# Varying a minibinder against the phosphatase KdsC

The target was 3-deoxy-D-manno-octulosonate 8-phosphate phosphatase KdsC from Gemmatimonadota.

Target sequence: MDPVLARRIRLLALDVDGVLTDNGIFLGPVDGRRVELKRFDIQDGLGIRLLQGTPIEVVWISARESEATRLRADELNIGALIQDSGGRKLPALAALLTARGLDWTEVAFVGDDLADLSVMERVGLPIAVANATDEIKAVAKWTTMRSGGQGAVREVIEALLKARGEWATVVARYRAARDVA

Starting binder: SDVVGVAFVKTLEDGSNLFAILDKDGDLRIYRAAPEQVTLADILDSAEPVPEEDARIRRVSEDEYLVDVDGRRYRLRRDPPRGPISSFLVVEE

Co-folded model of the target and the binder:
Amino acid sequence: MDPVLARRIRLLALDVDGVLTDNGIFLGPVDGRRVELKRFDIQDGLGIRLLQGTPIEVVWISARESEATRLRADELNIGALIQDSGGRKLPALAALLTARGLDWTEVAFVGDDLADLSVMERVGLPIAVANATDEIKAVAKWTTMRSGGQGAVREVIEALLKARGEWATVVARYRAARDVA
Amino acid sequence: SDVVGVAFVKTLEDGSNLFAILDKDGDLRIYRAAPEQVTLADILDSAEPVPEEDARIRRVSEDEYLVDVDGRRYRLRRDPPRGPISSFLVVEE
Repeated sequence: MDPVLARRIRLLALDVDGVLTDNGIFLGPVDGRRVELKRFDIQDGLGIRLLQGTPIEVVWISARESEATRLRADELNIGALIQDSGGRKLPALAALLTARGLDWTEVAFVGDDLADLSVMERVGLPIAVANATDEIKAVAKWTTMRSGGQGAVREVIEALLKARGEWATVVARYRAARDVA
Repeated sequence: SDVVGVAFVKTLEDGSNLFAILDKDGDLRIYRAAPEQVTLADILDSAEPVPEEDARIRRVSEDEYLVDVDGRRYRLRRDPPRGPISSFLVVEE
């Protein structure tokens, strides 16, 4: 990961399906109601928590409205959750950047599919997950080894903090706050 | 200078975007912007406010608004402050 680009980042924007998840959803009736479940990776969650106390805010941008996503975002104290069923991620992220006083060079975005292309082409650090389409990988400046829902977001966070020279400090802070060994 | 909040609401069928702008007096307004007009400066300079007859807005609390626009209802809840102006959680009902 390019350390010049990594040092500029103040916002890590994440697609949800295919990035935080493996693109799978479980649908079923439960007590006559439609229920949707998703699987989130635990190591991604810890990675996101390691950014707390850094200048990097994490936000989630999804084209699919999902209660499961909202529950996970609440659990992780995500800075903003955007769930636009129309799939227009670029104007939503632009409004958020205005609210934060950030420019596009300060944004890393992790995407996987064609709905992400307009955002990937605009951000300072576009990142593809291993399972991304060829079009997304072609515009990305960095591609993960791990797939979405299988630790890809954790890999991004580690690579970002390492490229910034901050990984050892973040790990030491985590151990000091939680160290029982 | 008087803007304290901004949100993206939706994209219309013609590709234009609806943005909600909150001023310091607590008045929320809906603006219709061309697809390329995505900065606050572009919206305020060039986007047209949506007339009241086409965007009905009701403040339901200090931090929460209901917006009826384009045949849909949206709930906008102001997020805790994290930057120079507020973002919103936007939920279609």

Every structure and outcome here was a computer prediction, not a laboratory measurement.

## The binder's long loop and central strands

The first step changed arginine 82 to asparagine and proline 84 to serine, which greatly weakened the predicted interaction. In the binder's loop, Arg82 had formed a salt bridge with the target's Glu57, while Pro84 had rested against the target's Arg100 and Gly101. The variant could not be placed reliably, and the starting design remained the running best.

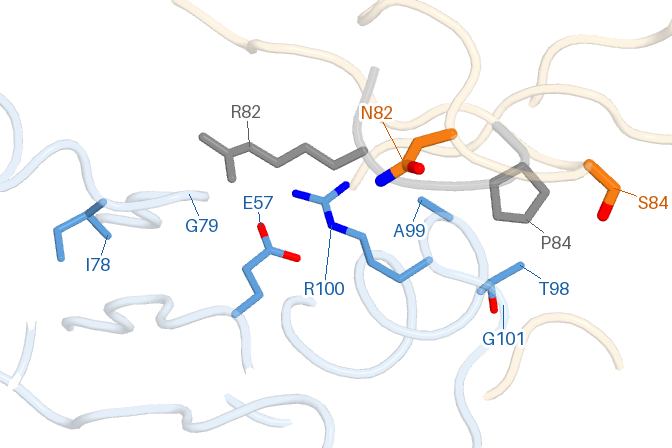
Arginine 82 to asparagine and proline 84 to serine near the target's Glu57, Arg100 and Gly101, with old side chains gray, new ones orange and target residues blue. Each close-up shows one of several predicted models, with close polar atoms joined by dashes; the text counts only contacts that most of the models share.

With phenylalanine 19 to glutamate and valine 91 to aspartate, the modelled complex seemed far more loosely bound. The binder's second strand had laid Phe19 against the target's Pro91 and Ala95, whereas its Val91 only grazed the target. No dependable arrangement emerged. A charge on that nonpolar patch was probably costly, though either replacement could have contributed.

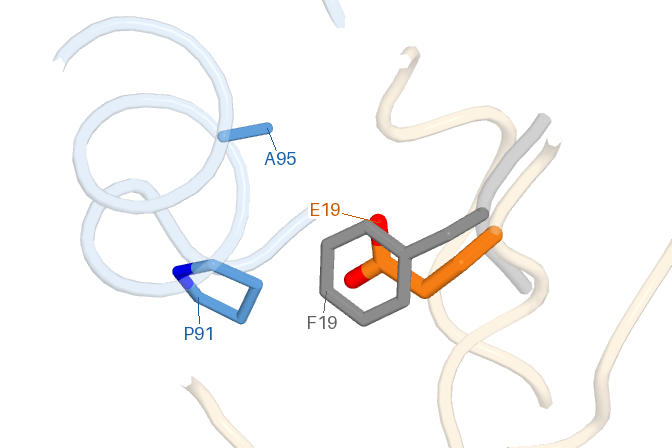
Phenylalanine 19 to glutamate beside the target's Pro91 and Ala95.

For asparagine 17 to lysine with isoleucine 85 to threonine, the computed verdict on binding was much worse. The binder's Asn17 had touched the target's Pro91, and its Ile85 had covered the target's Thr98 and Ala99. The pair added charge and polarity at largely nonpolar contacts, but the variant's position was too uncertain to show which mattered.

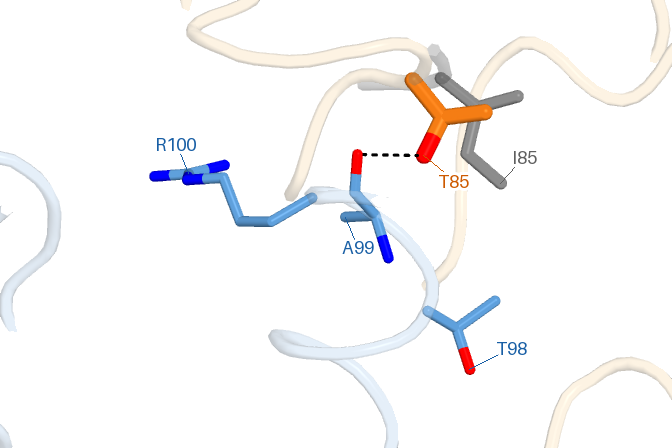
Isoleucine 85 to threonine near the target's Thr98, Ala99 and Arg100.

## Along the target helix

When the binder carried valine 38 to isoleucine and glutamate 92 to aspartate, its predicted affinity rose. From a binder loop, Val38 had reached the target's Ala94, and the longer Ile38 reached Pro91 as well. The binder's Asp92, like the glutamate before it, only skimmed the target. Extra nonpolar contact was a plausible explanation, though the pair shared the credit. Both replacements entered the running best.

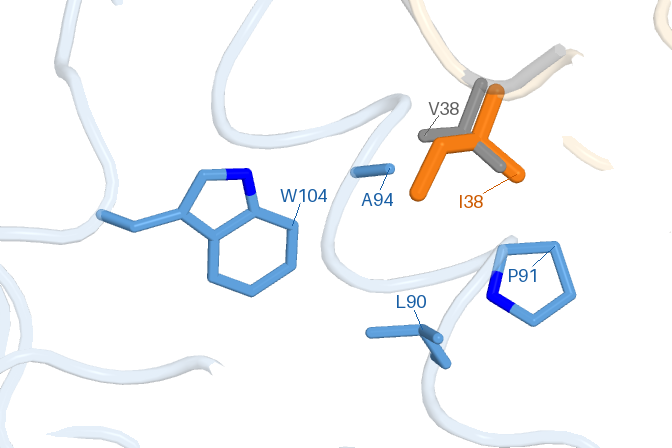
Valine 38 to isoleucine near the target's Leu90, Pro91, Ala94 and Trp104.

Changing phenylalanine 8 to asparagine and glycine 83 to tyrosine sharply weakened the modelled interaction. Phe8, on the binder's first strand, had lain over the target's Pro91 and Ala92, while the binder's Gly83 scarcely met the target. No trustworthy complex resulted. Losing the aromatic ring, stiffening the loop, or both might have been responsible.

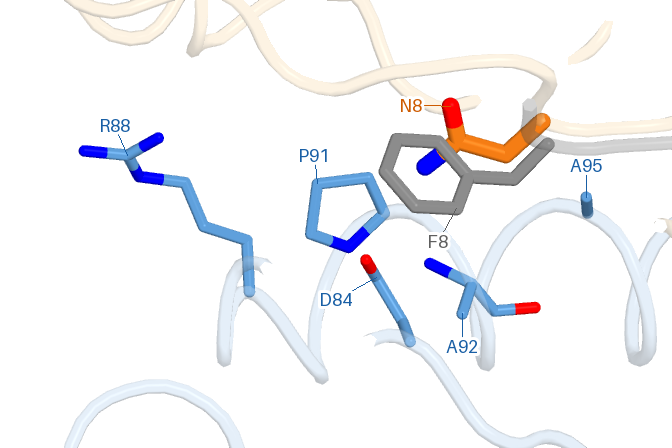
Phenylalanine 8 to asparagine near the target's Asp84, Pro91 and Ala92.

With isoleucine 85 to valine, the predicted complex seemed looser than the running best. The binder's Val85 kept the backbone hydrogen bond and packing with the target's Ala99 but no longer reached Thr98. Isoleucine's extra carbon apparently helped span those neighboring residues.

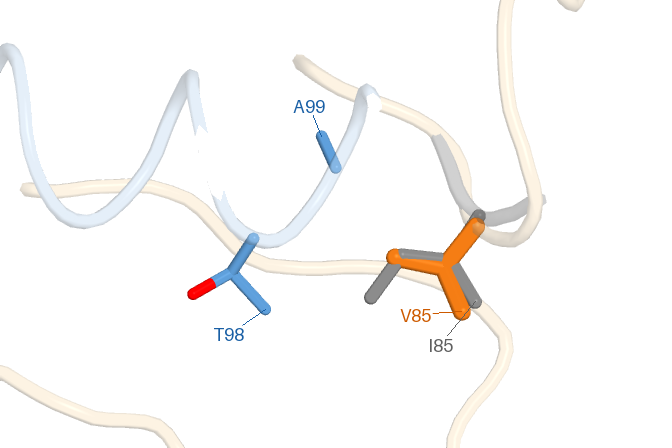
Isoleucine 85 to valine beside the target's Thr98 and Ala99.

The verdict on leucine 40 to isoleucine was a large loss of predicted binding. From the binder's helix, both side chains pressed against the target's Thr98, so the contacts did not explain the result. Isoleucine branches closer to the backbone and generally suits helices less well, which may have mattered.

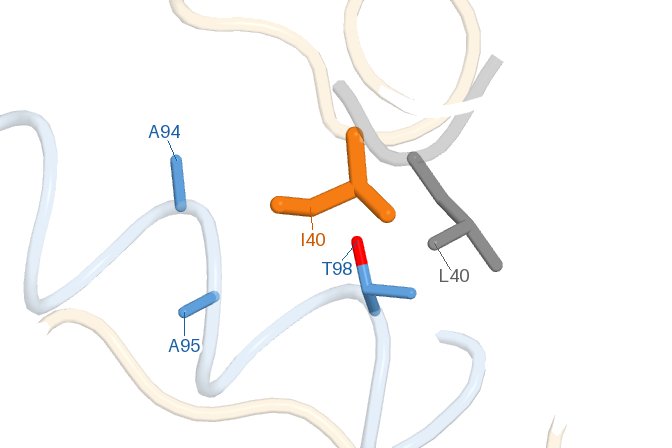
Leucine 40 to isoleucine near the target's Ala94, Ala95 and Thr98.

Given phenylalanine 19 to methionine, the binder's expected affinity fell steeply. Its flexible Met19 only brushed the target's Pro91 and Ala95, where the ring had sat snugly. Elsewhere, the binder's Val6 lost the target's Thr98, and its Arg82 lost the target's Gly79. New salt bridges joined the binder's Lys10 and Asp79 to the target's Asp84 and Arg100, respectively, although Asp79 also approached the target's like-charged Glu57. Those bridges apparently could not make up for the lost packing.

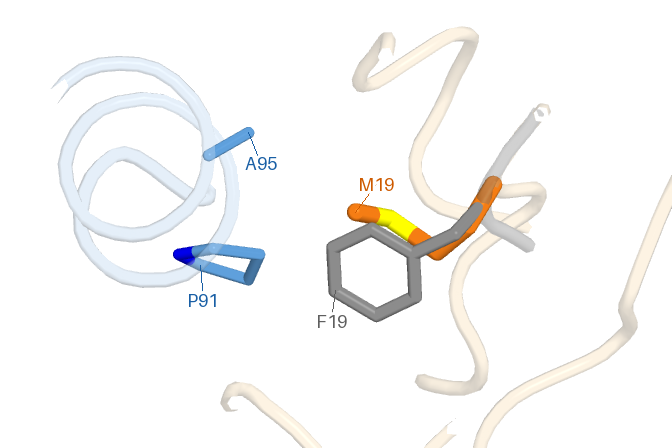
Phenylalanine 19 to methionine beside the target's Pro91 and Ala95.

Combining leucine 40 to isoleucine with serine 87 to asparagine greatly weakened the computed interaction. The binder's Ile40 still met the target's Thr98. In the binder's loop, Asn87 gave up serine's hydrogen bond to the target's Arg100 and leaned on Leu96 and Ala99 instead. Because Ile40 had fared badly alone, the asparagine's own effect remained unclear.

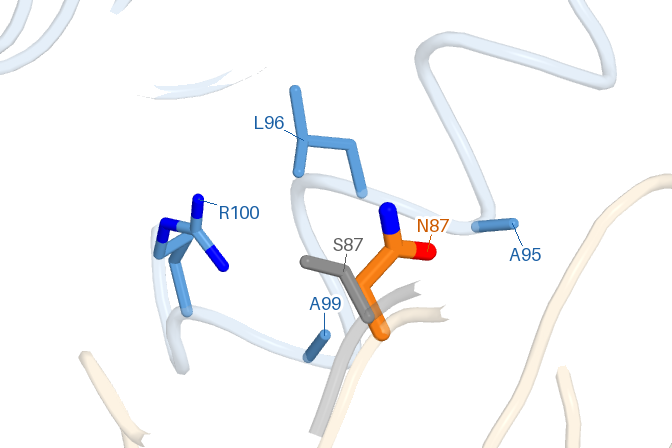
Serine 87 to asparagine near the target's Leu96, Ala99 and Arg100.

With valine 6 to isoleucine, the modelled complex seemed more tightly bound. On the binder's first strand, Ile6 met the same target residues as valine had: Ala95, Thr98 and Ala99. Alanines leave shallow hollows on a helix, and the larger side chain probably filled this one more fully. The running best now included Ile6.

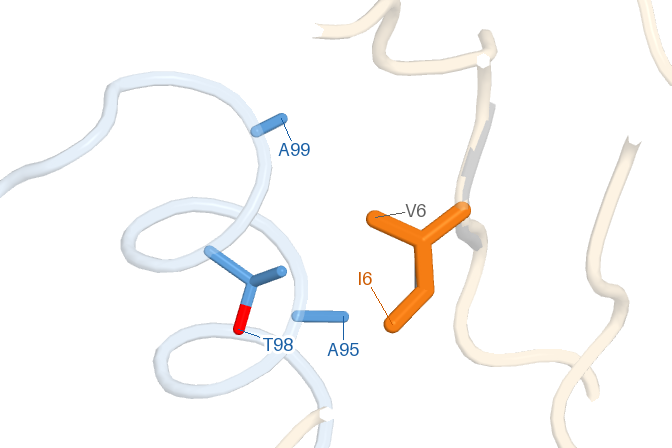
Valine 6 to isoleucine beside the target's Ala95, Thr98 and Ala99.

## The end of the target helix

For valine 9 to leucine with proline 84 to lysine, the predicted verdict was much poorer binding. Leu9, on the binder's first strand, gained only a glancing contact with the target's Asp84. The binder's Pro84 had by now rested on the target's Ala99, Arg100 and Gly101, but lysine made no lasting contact. Its neighbor Ile85 also lost the target's Thr98 and the backbone hydrogen bond to Ala99, suggesting a displaced loop.

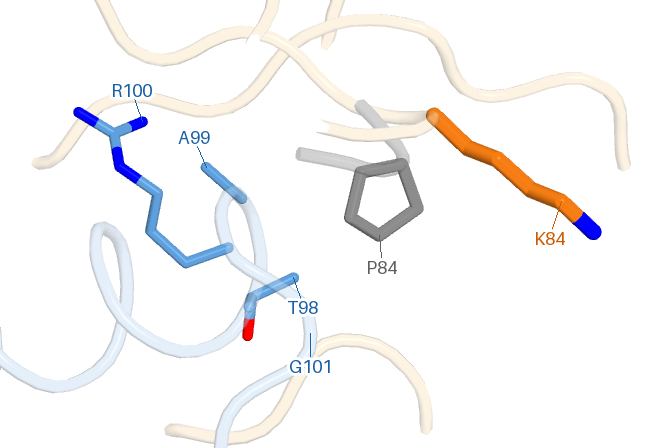
Proline 84 to lysine near the target's Ala99, Arg100 and Gly101.

When the binder carried isoleucine 6 to glycine, its predicted affinity dropped heavily. No side chain remained to cover the target's Ala95, Thr98 and Ala99, and the binder could not be positioned with confidence. Glycine may also have loosened the strand. The order of isoleucine, then valine, then glycine fitted a need for nonpolar bulk here.

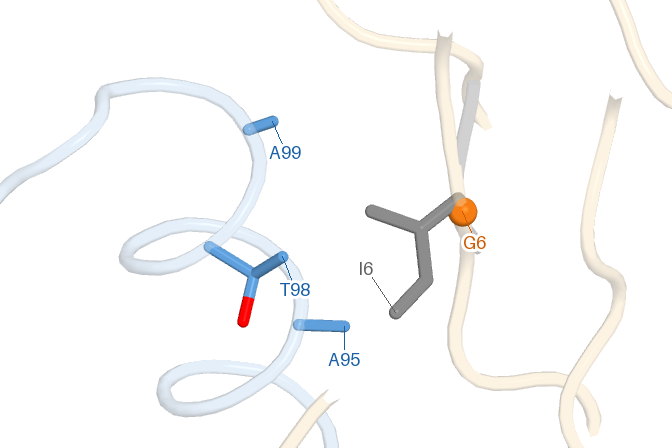
Isoleucine 6 to glycine, with the variant laid onto the earlier design's pose, beside the target's Ala95, Thr98 and Ala99.

On its own, arginine 82 to asparagine severely weakened the modelled interaction. The binder's arginine had bridged to the target's Glu57 and lain against Gly79 and Arg100, despite sharing the latter's charge. Short, neutral Asn82 kept no consistent contact, suggesting that reach, positive charge or both were needed.

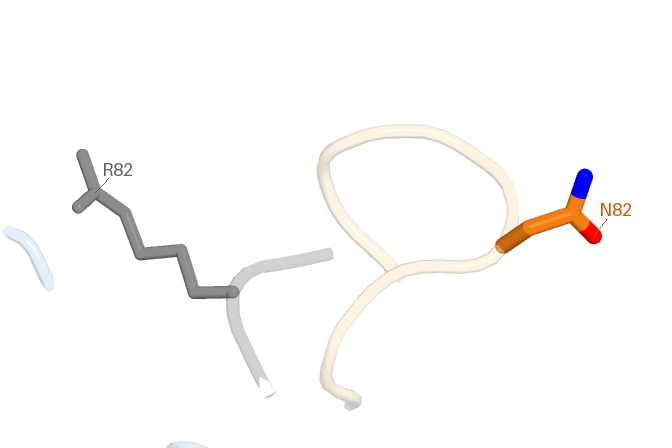
Arginine 82 to asparagine, with the old binder laid onto the new pose and no target residue close enough to be drawn.

## The two edges of the interface

With valine 9 to alanine and isoleucine 38 to valine, the computed complex seemed far looser and had no reliable arrangement. The binder's Ile38 had touched the target's Pro91 and Ala94, while its Val9 had no regular partner on the target. Since the starting design had accommodated Val38, alanine may have unsettled the binder's own strand, but the two effects were not separated.

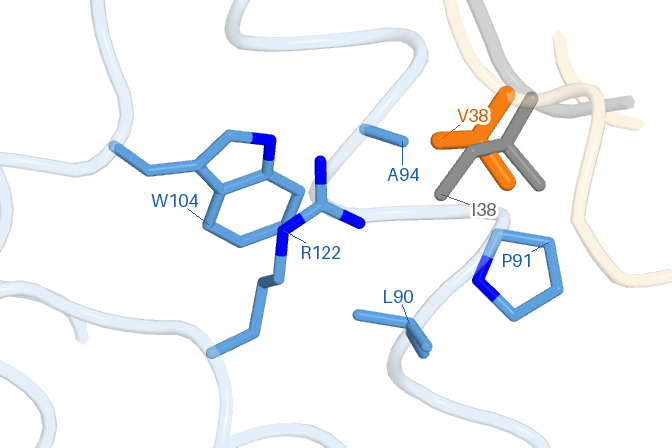
Isoleucine 38 to valine near the target's Pro91, Ala94 and Trp104.

The verdict on isoleucine 38 to arginine was far weaker predicted binding. The binder's Arg38 abandoned the packing against the target's Pro91 and Ala94 and lay near the target's Arg122. Lost nonpolar contact and repulsion between positive charges probably both contributed.

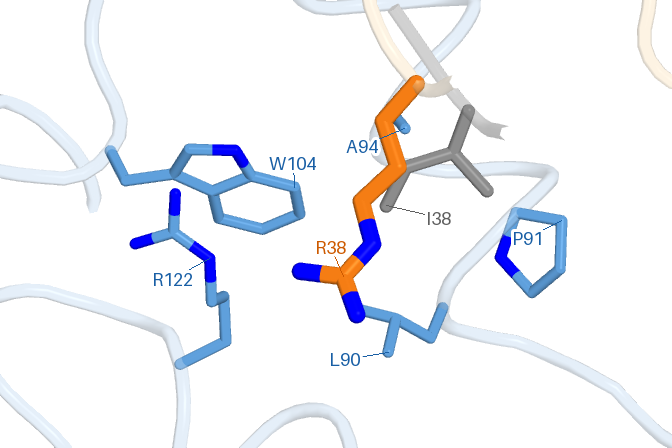
Isoleucine 38 to arginine near the target's Pro91, Ala94 and Arg122.

Given proline 84 to glutamate, the binder's expected affinity fell a long way. Of proline's partners on the target, Glu84 retained only a faint touch on Ala99. As with lysine, the binder's Ile85 lost the target's Thr98 and the backbone hydrogen bond to Ala99. Similar losses with opposite charges suggested that proline's rigid ring held the loop in shape.

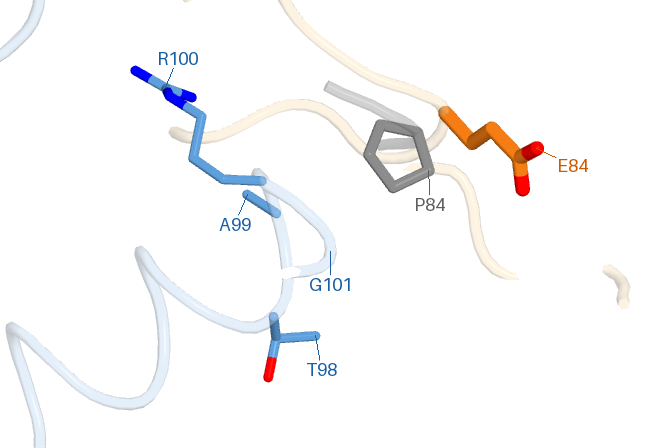
Proline 84 to glutamate near the target's Thr98, Ala99, Arg100 and Gly101.

Changing arginine 82 to glutamate greatly weakened the predicted interaction. The binder's Glu82 still lay against the target's Arg100 but formed no salt bridge there, and it lost the target's Glu57 and Gly79. As with asparagine, the missing bridge to Glu57 was the likeliest cause.

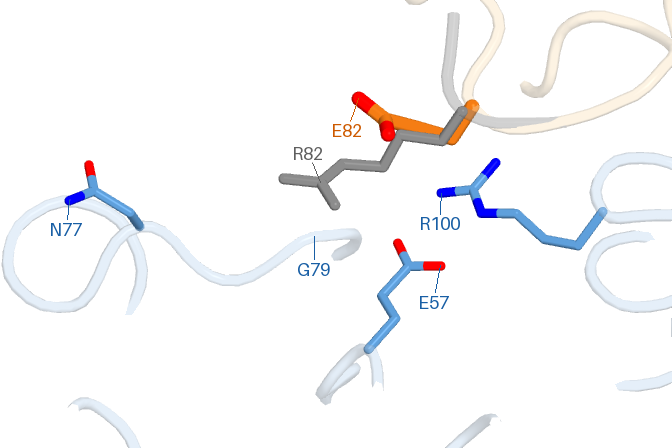
Arginine 82 to glutamate near the target's Glu57, Gly79 and Arg100.

## What this target wants from a binder

The best design overall carried valine 6 to isoleucine, valine 38 to isoleucine and glutamate 92 to aspartate. Its interface was modelled with confidence, and it was predicted to bind far better than the starting design.

Final binder: SDVVGIAFVKTLEDGSNLFAILDKDGDLRIYRAAPEQITLADILDSAEPVPEEDARIRRVSEDEYLVDVDGRRYRLRRDPPRGPISSFLVVDE

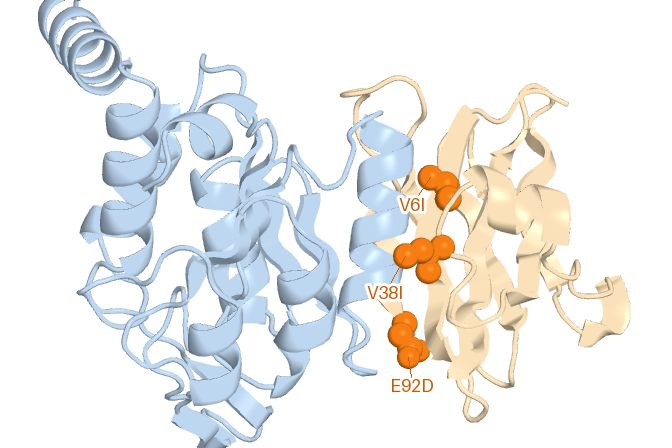
The whole final complex, with the target pale blue, the binder pale orange and the side chains that differ from the start as orange spheres.

The predictions favored close nonpolar coverage of the target helix from Pro91 to Ala99. In the binder, that meant isoleucine at positions 6 and 85, phenylalanine at 19, leucine at 40 and probably isoleucine at 38. Around the end of that helix, they favored a rigid proline at binder position 84 and an arginine at 82 reaching the target's Glu57. The binder's Phe8, Asn17 and Ser87 also made contacts, but were never replaced alone, so their importance was less certain.

The predictions argued against shrinking the binder's packing side chains, placing positive charge near the target's Arg122, or disturbing the loop that hydrogen-bonded to the target's Ala99 backbone. Even mild replacements, such as isoleucine at binder position 40 or methionine at 19, were predicted to be costly, so shape appeared to matter as well as nonpolar character.